# Designing a minibinder against bacterial ribosomal protein uS8

The target is the bacterial small ribosomal subunit protein uS8.

Target sequence: MLTDPIADFLTRIRNAQRARLGSVMTFHSGTNERIAKILKQEGFITDYAVKTDEQQKMKKQIDITLRYSSTMTPVIQGIKRMSTPGRRKYANREELEKNLKTFQTTIVSTSKGVLTDREAVEANVGGELLCQVS

Starting binder sequence: DEELRREVLEEFRRLIREHPEDDVHIFYQNGRIIPIGKEAEAFKRIYKRMGKELRKKFEKIAEKEKDKTLSEIVEALEKE

Co-folded model of the target and the binder:
Amino acid sequence: MLTDPIADFLTRIRNAQRARLGSVMTFHSGTNERIAKILKQEGFITDYAVKTDEQQKMKKQIDITLRYSSTMTPVIQGIKRMSTPGRRKYANREELEKNLKTFQTTIVSTSKGVLTDREAVEANVGGELLCQVS
Amino acid sequence: DEELRREVLEEFRRLIREHPEDDVHIFYQNGRIIPIGKEAEAFKRIYKRMGKELRKKFEKIAEKEKDKTLSEIVEALEKE
Repeated sequence: MLTDPIADFLTRIRNAQRARLGSVMTFHSGTNERIAKILKQEGFITDYAVKTDEQQKMKKQIDITLRYSSTMTPVIQGIKRMSTPGRRKYANREELEKNLKTFQTTIVSTSKGVLTDREAVEANVGGELLCQVS
Repeated sequence: DEELRREVLEEFRRLIREHPEDDVHIFYQNGRIIPIGKEAEAFKRIYKRMGKELRKKFEKIAEKEKDKTLSEIVEALEKE
């Protein structure tokens, strides 16, 4: 669905992992790049790189290097889109703190940037809930 | 304390013994344990019961670029 570039980004990752691919190319956006940075930071992906599409030369893409266990089980076990253009979802700092979970990361768009729920609580901010990764 | 430590380690040994083909793989990154595998949910239940000291030891052993199995970590903990 082109109306939600974040949802498209997450779907491409999910599908590539189901297929056990080593990497997946996705369309670039500033927000998608910031999400990729958090996925790498938190250990859900091995790496990402911003690349120019050779065929179009002017359009950027993000090349995501997917991460698997030694037995080829994907490290990402679930990705959930939260706030969408048709139904926005927000949380303040108190709500984020109350809902922190050990084995789940919520990615939040805040006035201080795109952060994890833990980082947002530490920075004393709330924001728009973009997605959850487990 | 030692009683809780013993209980937790025995629960991990039981999980490993009952599921020899489905061992849990453990990543550690940015202060977080990422358990993966068919029995990851059972692992999470046991892990939440760990005291601070045992948790720190567990995480120190898990702290690598490459995943370790739960079996490997438990074996290392028992040698202490």

All structures and binding effects described here are computed predictions, not laboratory measurements.

## Step 1: A40R

Is the binder with mutation A40R predicted to bind less or more avidly than the reference, meaning the best design so far (here, the starting sequence)?

Result: About equally avidly, so the mutation is not kept. A40, in the binder's second helix, has no steady contact with the target. Arginine reaches target Q77, resting against it and forming a hydrogen bond. The cost of immobilizing a long, well-hydrated side chain may cancel that gain.

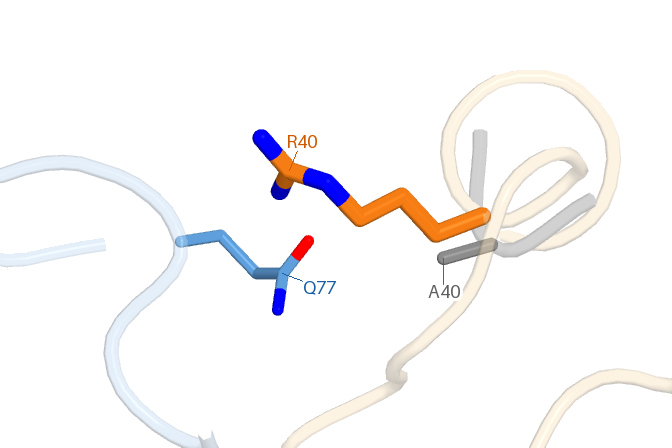
A40R beside target Q77, with the old side chain gray, the new one orange and target residues blue. In every panel, a dashed line is a polar contact in that particular model; the text follows the consensus of the predictions, so the two can differ.

## Step 2: K44R

Is the K44R variant expected to lose or gain affinity relative to the reference?

Result: It loses predicted affinity, and K44 stays. This lysine in the second helix lies against target F103, and so does its arginine replacement. Both charge and partner are preserved, so the contacts do not explain the loss.

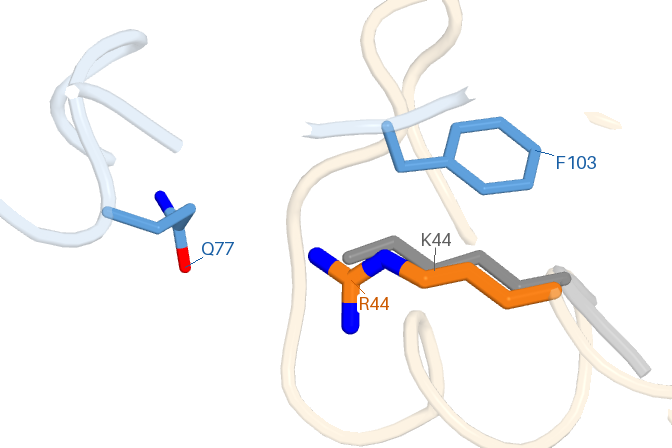
K44R with target Q77 and F103.

## Step 3: Y47K

In the computational model, does Y47K tighten or loosen the complex?

Result: It loosens the modelled complex greatly and is discarded. Binder Y47, also in the second helix, packs against target F103. With lysine, the binder cannot be placed reliably. A flexible, charged chain is probably a poor substitute for an aromatic ring beside phenylalanine.

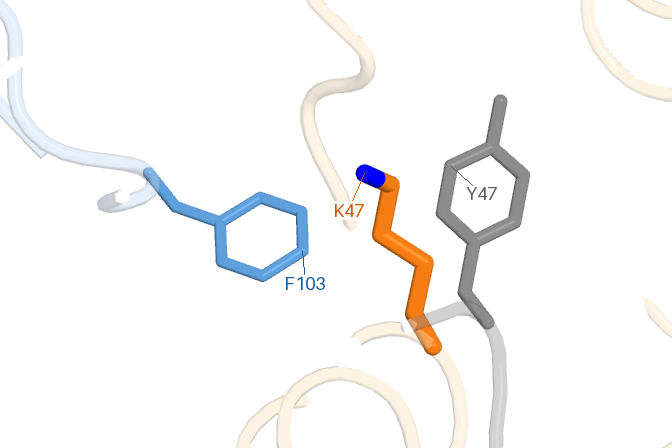
Y47K beside target F103.

## Step 4: N30F

Is the N30F variant predicted to bind less or more avidly than the reference?

Result: Far less avidly, so N30 stays. This binder loop residue hydrogen-bonds to target E42. Phenylalanine cannot make that side-chain bond and would bring a nonpolar ring near a charged group. That is a plausible cause, though the variant yields no dependable structure to inspect.

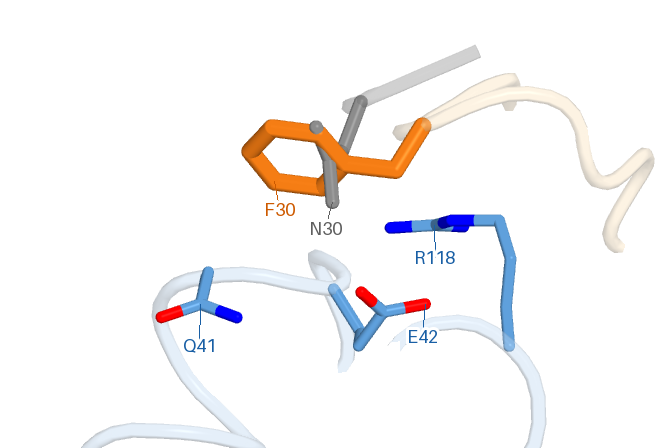
N30F with target Q41, E42 and R118.

## Step 5: F27V

Does the F27V variant lose or gain predicted affinity?

Result: It loses affinity in the model and is set aside. From the binder's first strand, F27 lies across target R67, S69 and V75. Valine only grazes target G43 and R67, apparently too short to cover the patch. Nearby, binder I34 gains contact with target F44, while binder I36 loses target Q77.

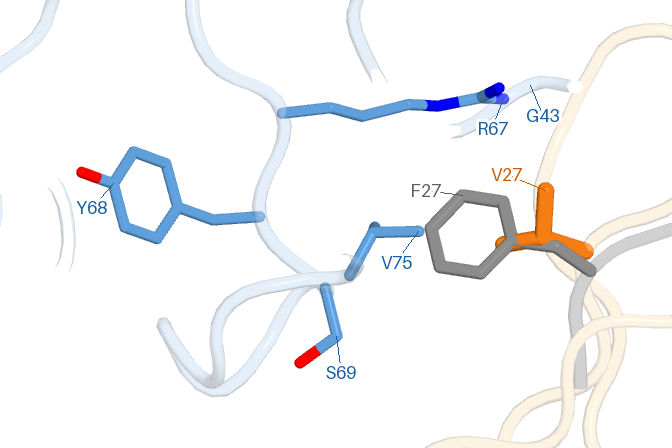
F27V with target G43, R67, Y68, S69 and V75.

## Step 6: P35S and A40G

Do P35S and A40G together tighten or loosen the modelled complex?

Result: They loosen it greatly, and neither is kept. P35, in the binder's second strand, touches target F103, whereas binder A40 has no regular partner. The variant has no trustworthy binding arrangement. Serine gives up proline's rigid, nonpolar ring, and glycine tends to destabilize helices, so either could be responsible.

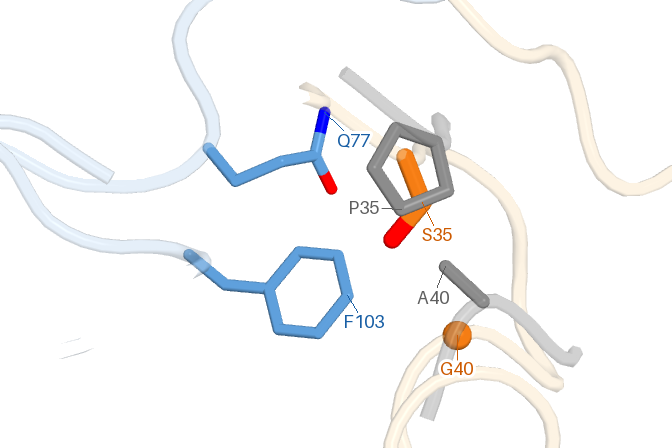
P35S and A40G with target Q77 and F103.

## Step 7: Q29G

Should we expect the Q29G variant to bind less or more avidly than the reference?

Result: More avidly, by prediction, and it becomes the reference. Q29, in the binder's first strand, rests on target E42 and G43; glycine only brushes these and Q41. Binder R32 trades its salt bridge with target E42 for one with D117 and a hydrogen bond to the target's N99 backbone. Binder I34 also gains target F44. Removing a side chain may let its neighbors settle more favorably.

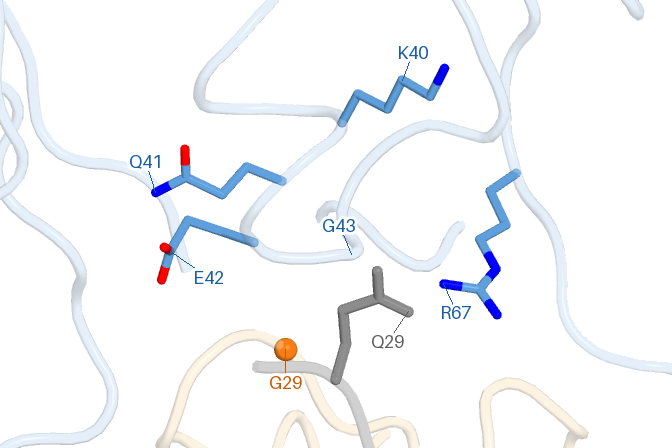
Q29G with target K40, Q41, E42, G43 and R67.

## Step 8: F27L

Is the F27L variant computed to lose or gain affinity against this new reference?

Result: It loses computed affinity, so F27 stays. Leucine keeps contact with target R67 and S69 but misses V75. Binder H25 shifts from target S69 to T71, and binder R32 loses hydrogen bonds to the target backbone at N99 and T102. Hydrophobicity alone seems insufficient without the ring's reach and flat face.

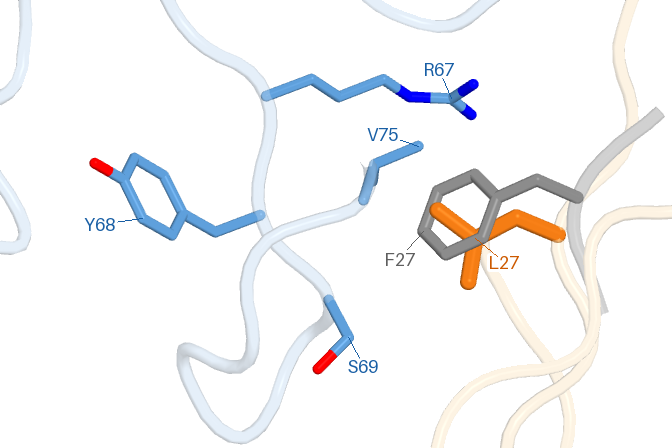
F27L with target R67, Y68, S69 and V75.

## Step 9: F27R

In the model, does F27R tighten or loosen the complex?

Result: It loosens the predicted complex severely and is dropped. The ring's packing against target R67, S69 and V75 gives way to an uncertain placement of the binder. Arginine would put positive charge near target R67 and nonpolar V75, probably suiting neither.

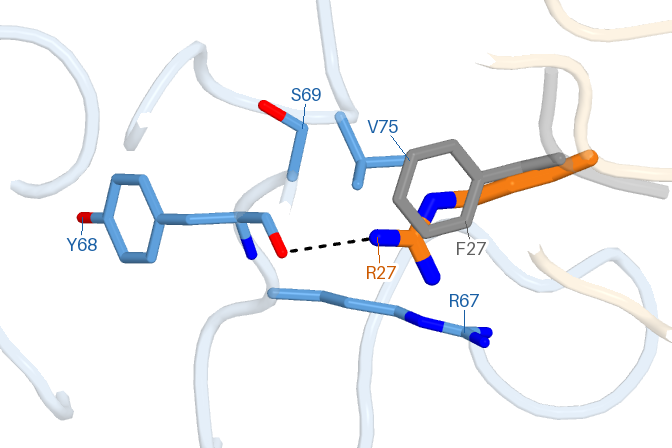
F27R with target R67, Y68, S69 and V75.

## Step 10: I36S

Is the I36S variant predicted to bind less or more avidly?

Result: About equally avidly, and the reference stands. In the binder's second strand, I36 packs against target T73, V75 and Q77. Serine instead hydrogen-bonds to target T73, Q77 and the P74 backbone. On this partly polar surface, the new bonds appear to compensate for the lost packing.

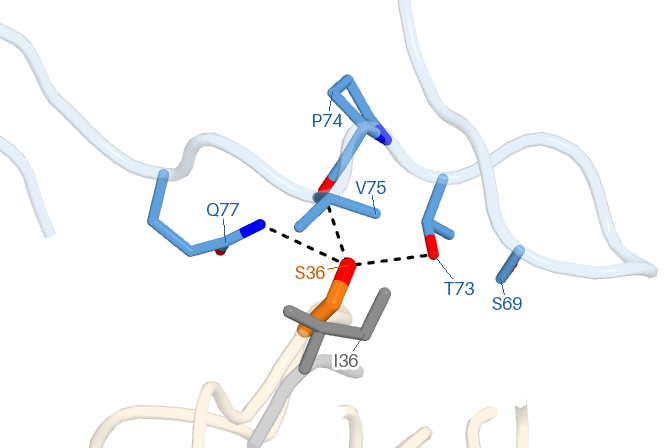
I36S with target S69, T73, P74, V75 and Q77.

## Step 11: D67E

Does the D67E variant lose or gain modelled affinity relative to the reference?

Result: It gains modelled affinity and becomes the reference. The binder's loop aspartate touches target S69 and hydrogen-bonds to the backbone and side chain of target S70. Glutamate preserves all this and also packs against S70, although binder H25 loses its packing on target S69. The extra methylene may give the carboxylate an easier reach.

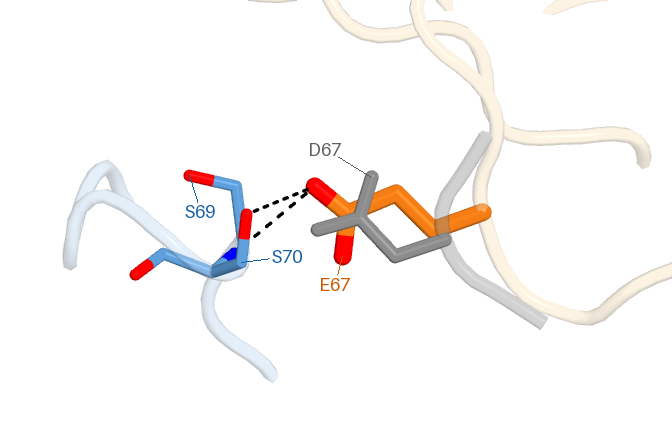
D67E with target S69 and S70.

## Step 12: I34L and E67D

Do I34L and E67D together tighten or loosen the computed complex?

Result: They loosen it, and neither is kept. I34, in the binder's second strand, contacts target F44 and V75, but leucine retains only F44. E67D undoes the previous improvement, giving up packing against target S70. That reversal could account for the loss, leaving leucine's share uncertain.

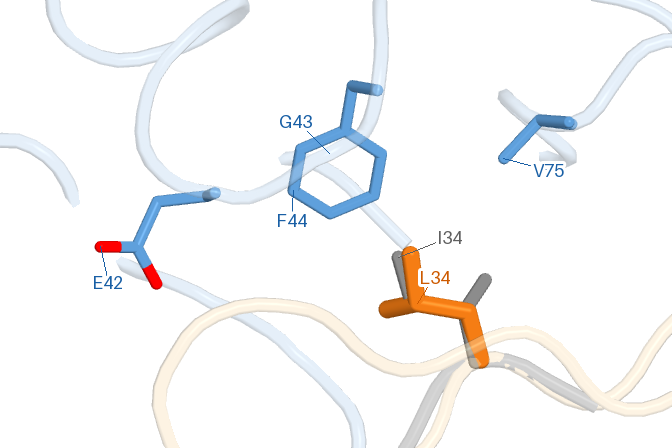
I34L with target E42, G43, F44 and V75.

## Step 13: H25L and P35M

With H25L and P35M, is the binder expected to bind less or more avidly?

Result: Far less avidly in the prediction, so both are discarded. H25, in the binder's first strand, only skims target S69, S70 and T71, while binder P35 meets target F103. No reliable complex emerges for the variant. Leucine may suit the polar loop poorly, or proline's shape may be needed; this step cannot separate the two.

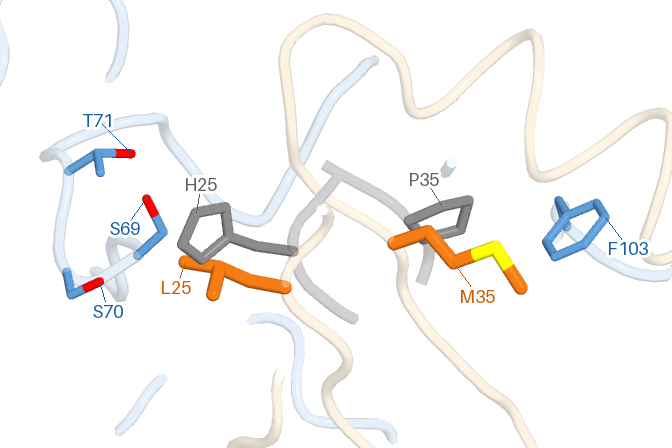
H25L and P35M with target S69, S70, T71 and F103.

## Step 14: E67A

Is the E67A variant predicted to lose or gain affinity?

Result: It loses predicted affinity, and E67 stays. Alanine forms no lasting contact, forfeiting glutamate's packing on target S69 and S70 and its hydrogen bonds to S70. Binder H25 regains target S69, apparently too little to replace a carboxylate at this loop.

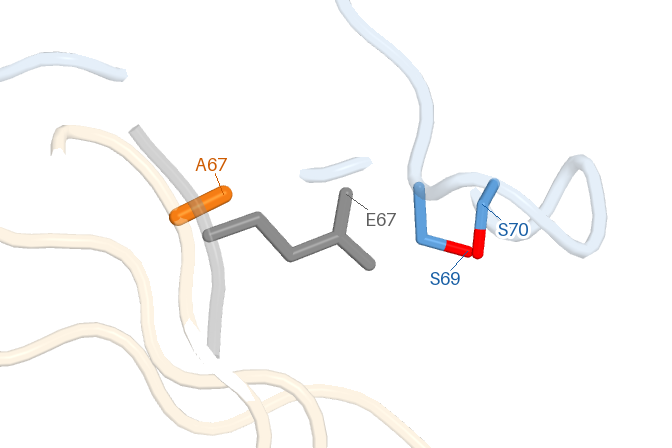
E67A with target S69 and S70.

## Step 15: H25E and I36V

In the computational model, do H25E and I36V tighten or loosen the complex?

Result: They tighten the modelled complex, and both enter the reference. Where histidine made only glancing contact, binder E25 packs against target S69 and S70 and hydrogen-bonds to the latter's side chain and backbone. It seems to take over from binder E67, which loses its S69 packing and S70 backbone bond.

Binder V36 keeps target T73 and V75 but lets go of Q77. Elsewhere, binder N30 gains a backbone-to-backbone hydrogen bond with target Q41, and binder E65 forms a salt bridge with target R67. Neither mutation can be credited alone.

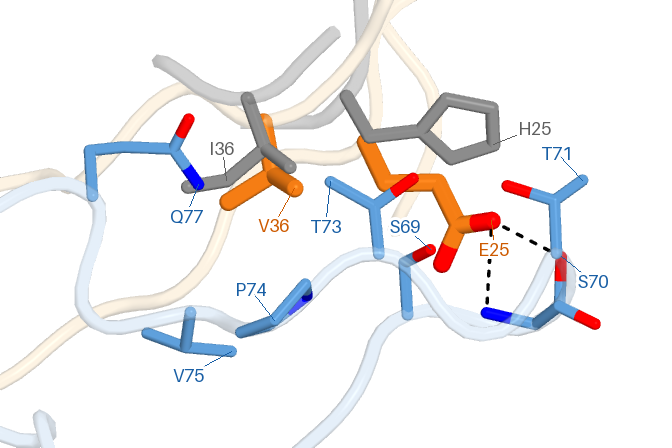
H25E and I36V with target S69, S70, T71, T73, P74, V75 and Q77.

## Step 16: I33R and K44L

Is the variant with I33R and K44L predicted to bind less or more avidly than the reference?

Result: Far less avidly, so neither is kept. Binder I33 and K44 meet target F103 from the second strand and second helix, respectively. With both changed, the model finds no convincing placement. A new charge at position 33 may disrupt the packing around that ring, but K44L could also contribute.

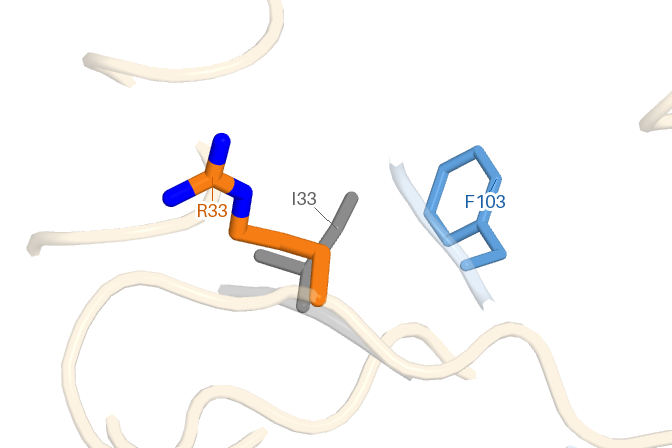
I33R beside target F103.

## Step 17: G29N

Does the G29N variant lose or gain computed affinity?

Result: It loses a great deal in the model, so G29 stays. Asparagine presses on target E42, where glycine made only light contact. Despite some new packing elsewhere, binder N30 loses its backbone bond to target Q41, binder I34 leaves target G43, and binder E65 loses its salt bridge. A side chain here probably obstructs close approach, consistent with step 7.

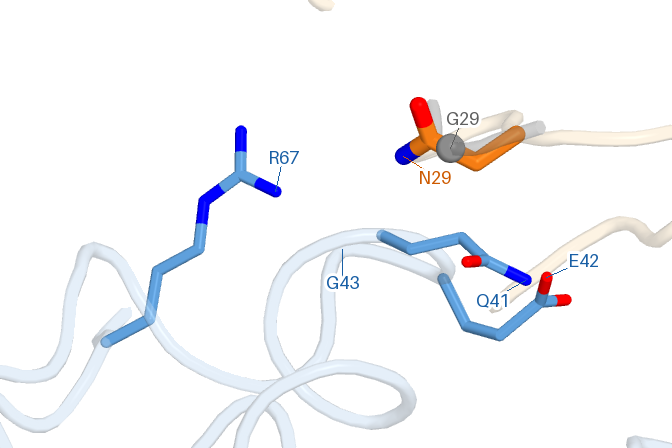
G29N with target Q41, E42, G43 and R67.

## Step 18: G29L and N30H

Do G29L and N30H tighten or loosen the modelled complex?

Result: They loosen it greatly, and both are dropped. Leucine adds bulk against target E42. Histidine loses asparagine's hydrogen bond to E42, though it bonds to the target's Q41 backbone and, through its own backbone, to target R118. The binder's E65 salt bridge again disappears. Crowding at position 29 is a plausible cause, but N30H may share the blame.

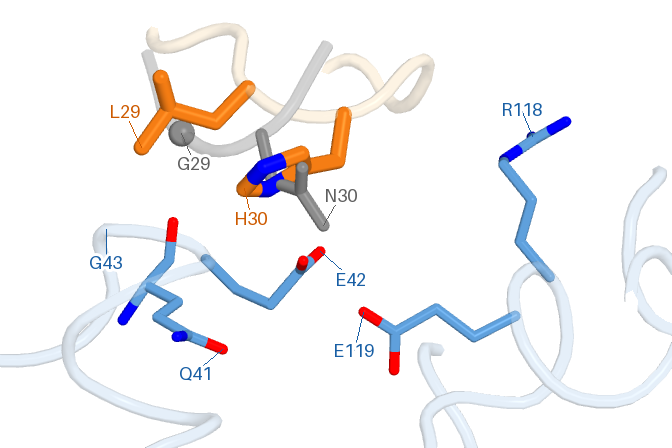
G29L and N30H with target Q41, E42, G43, R118 and E119.

## Step 19: N30K and V36S

With N30K and V36S, is the binder predicted to bind less or more avidly?

Result: Far less avidly, and the reference stands. Lysine loses asparagine's hydrogen bonds to target Q41 and E42, while serine reduces valine's packing on target T73 and V75 to faint contact. Binder K44 gains a hydrogen bond to target Q77, but binder E65 loses its salt bridge. Serine was tolerated in step 10, which casts suspicion on N30K, although the surrounding sequence has since changed.

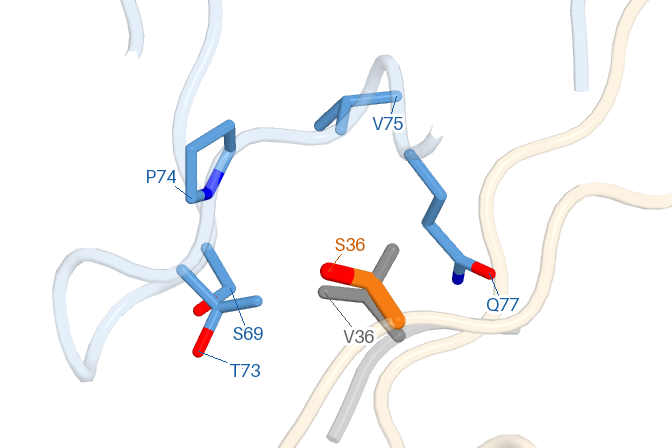
V36S with target S69, T73, P74, V75 and Q77.

## What this target wants from a binder

The best design comes from step 15. It carries H25E, Q29G, I36V and D67E, has a confidently modelled interface, and is predicted to bind far better than the starting design.

Final binder sequence: DEELRREVLEEFRRLIREHPEDDVEIFYGNGRIIPVGKEAEAFKRIYKRMGKELRKKFEKIAEKEKEKTLSEIVEALEKE

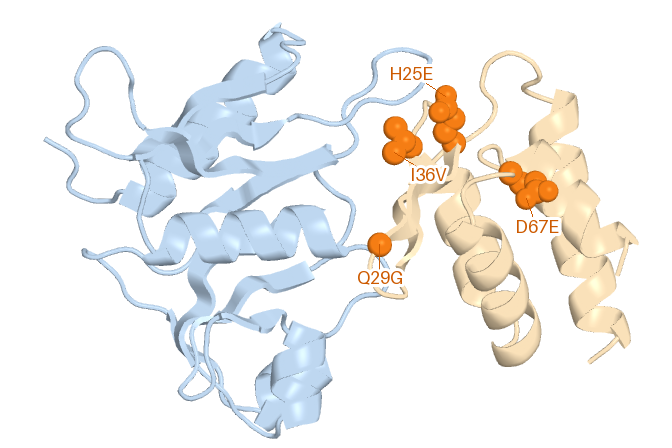
The final complex, with the target pale blue, the binder pale orange and side chains that differ from the start as orange spheres.

The predictions favor surrounding target F103 with binder I33, P35, K44, Y47 and K48. Keep the aromatic ring at 47 and lysine at 44; support for I33 and P35 comes from paired mutations, and K48 is untested. They also favor phenylalanine at binder position 27, spanning target R67, S69 and V75, with binder I34 alongside on target G43, F44 and V75.

Among polar contacts, the predictions favor a carboxylate reaching target S70, with glutamate at binder positions 25 and 67, and asparagine at 30 bonding to target Q41 and E42. Binder R32 bonds to target Q104 and T105, and binder E65 pairs with target R67, though neither binder residue is tested by mutation. Position 36 appears more forgiving, with valine in the best design.

On the binder, the predictions argue against replacing glycine at 29, shrinking or charging the aromatic residue at 27, putting lysine at 47, or placing larger residues at 30.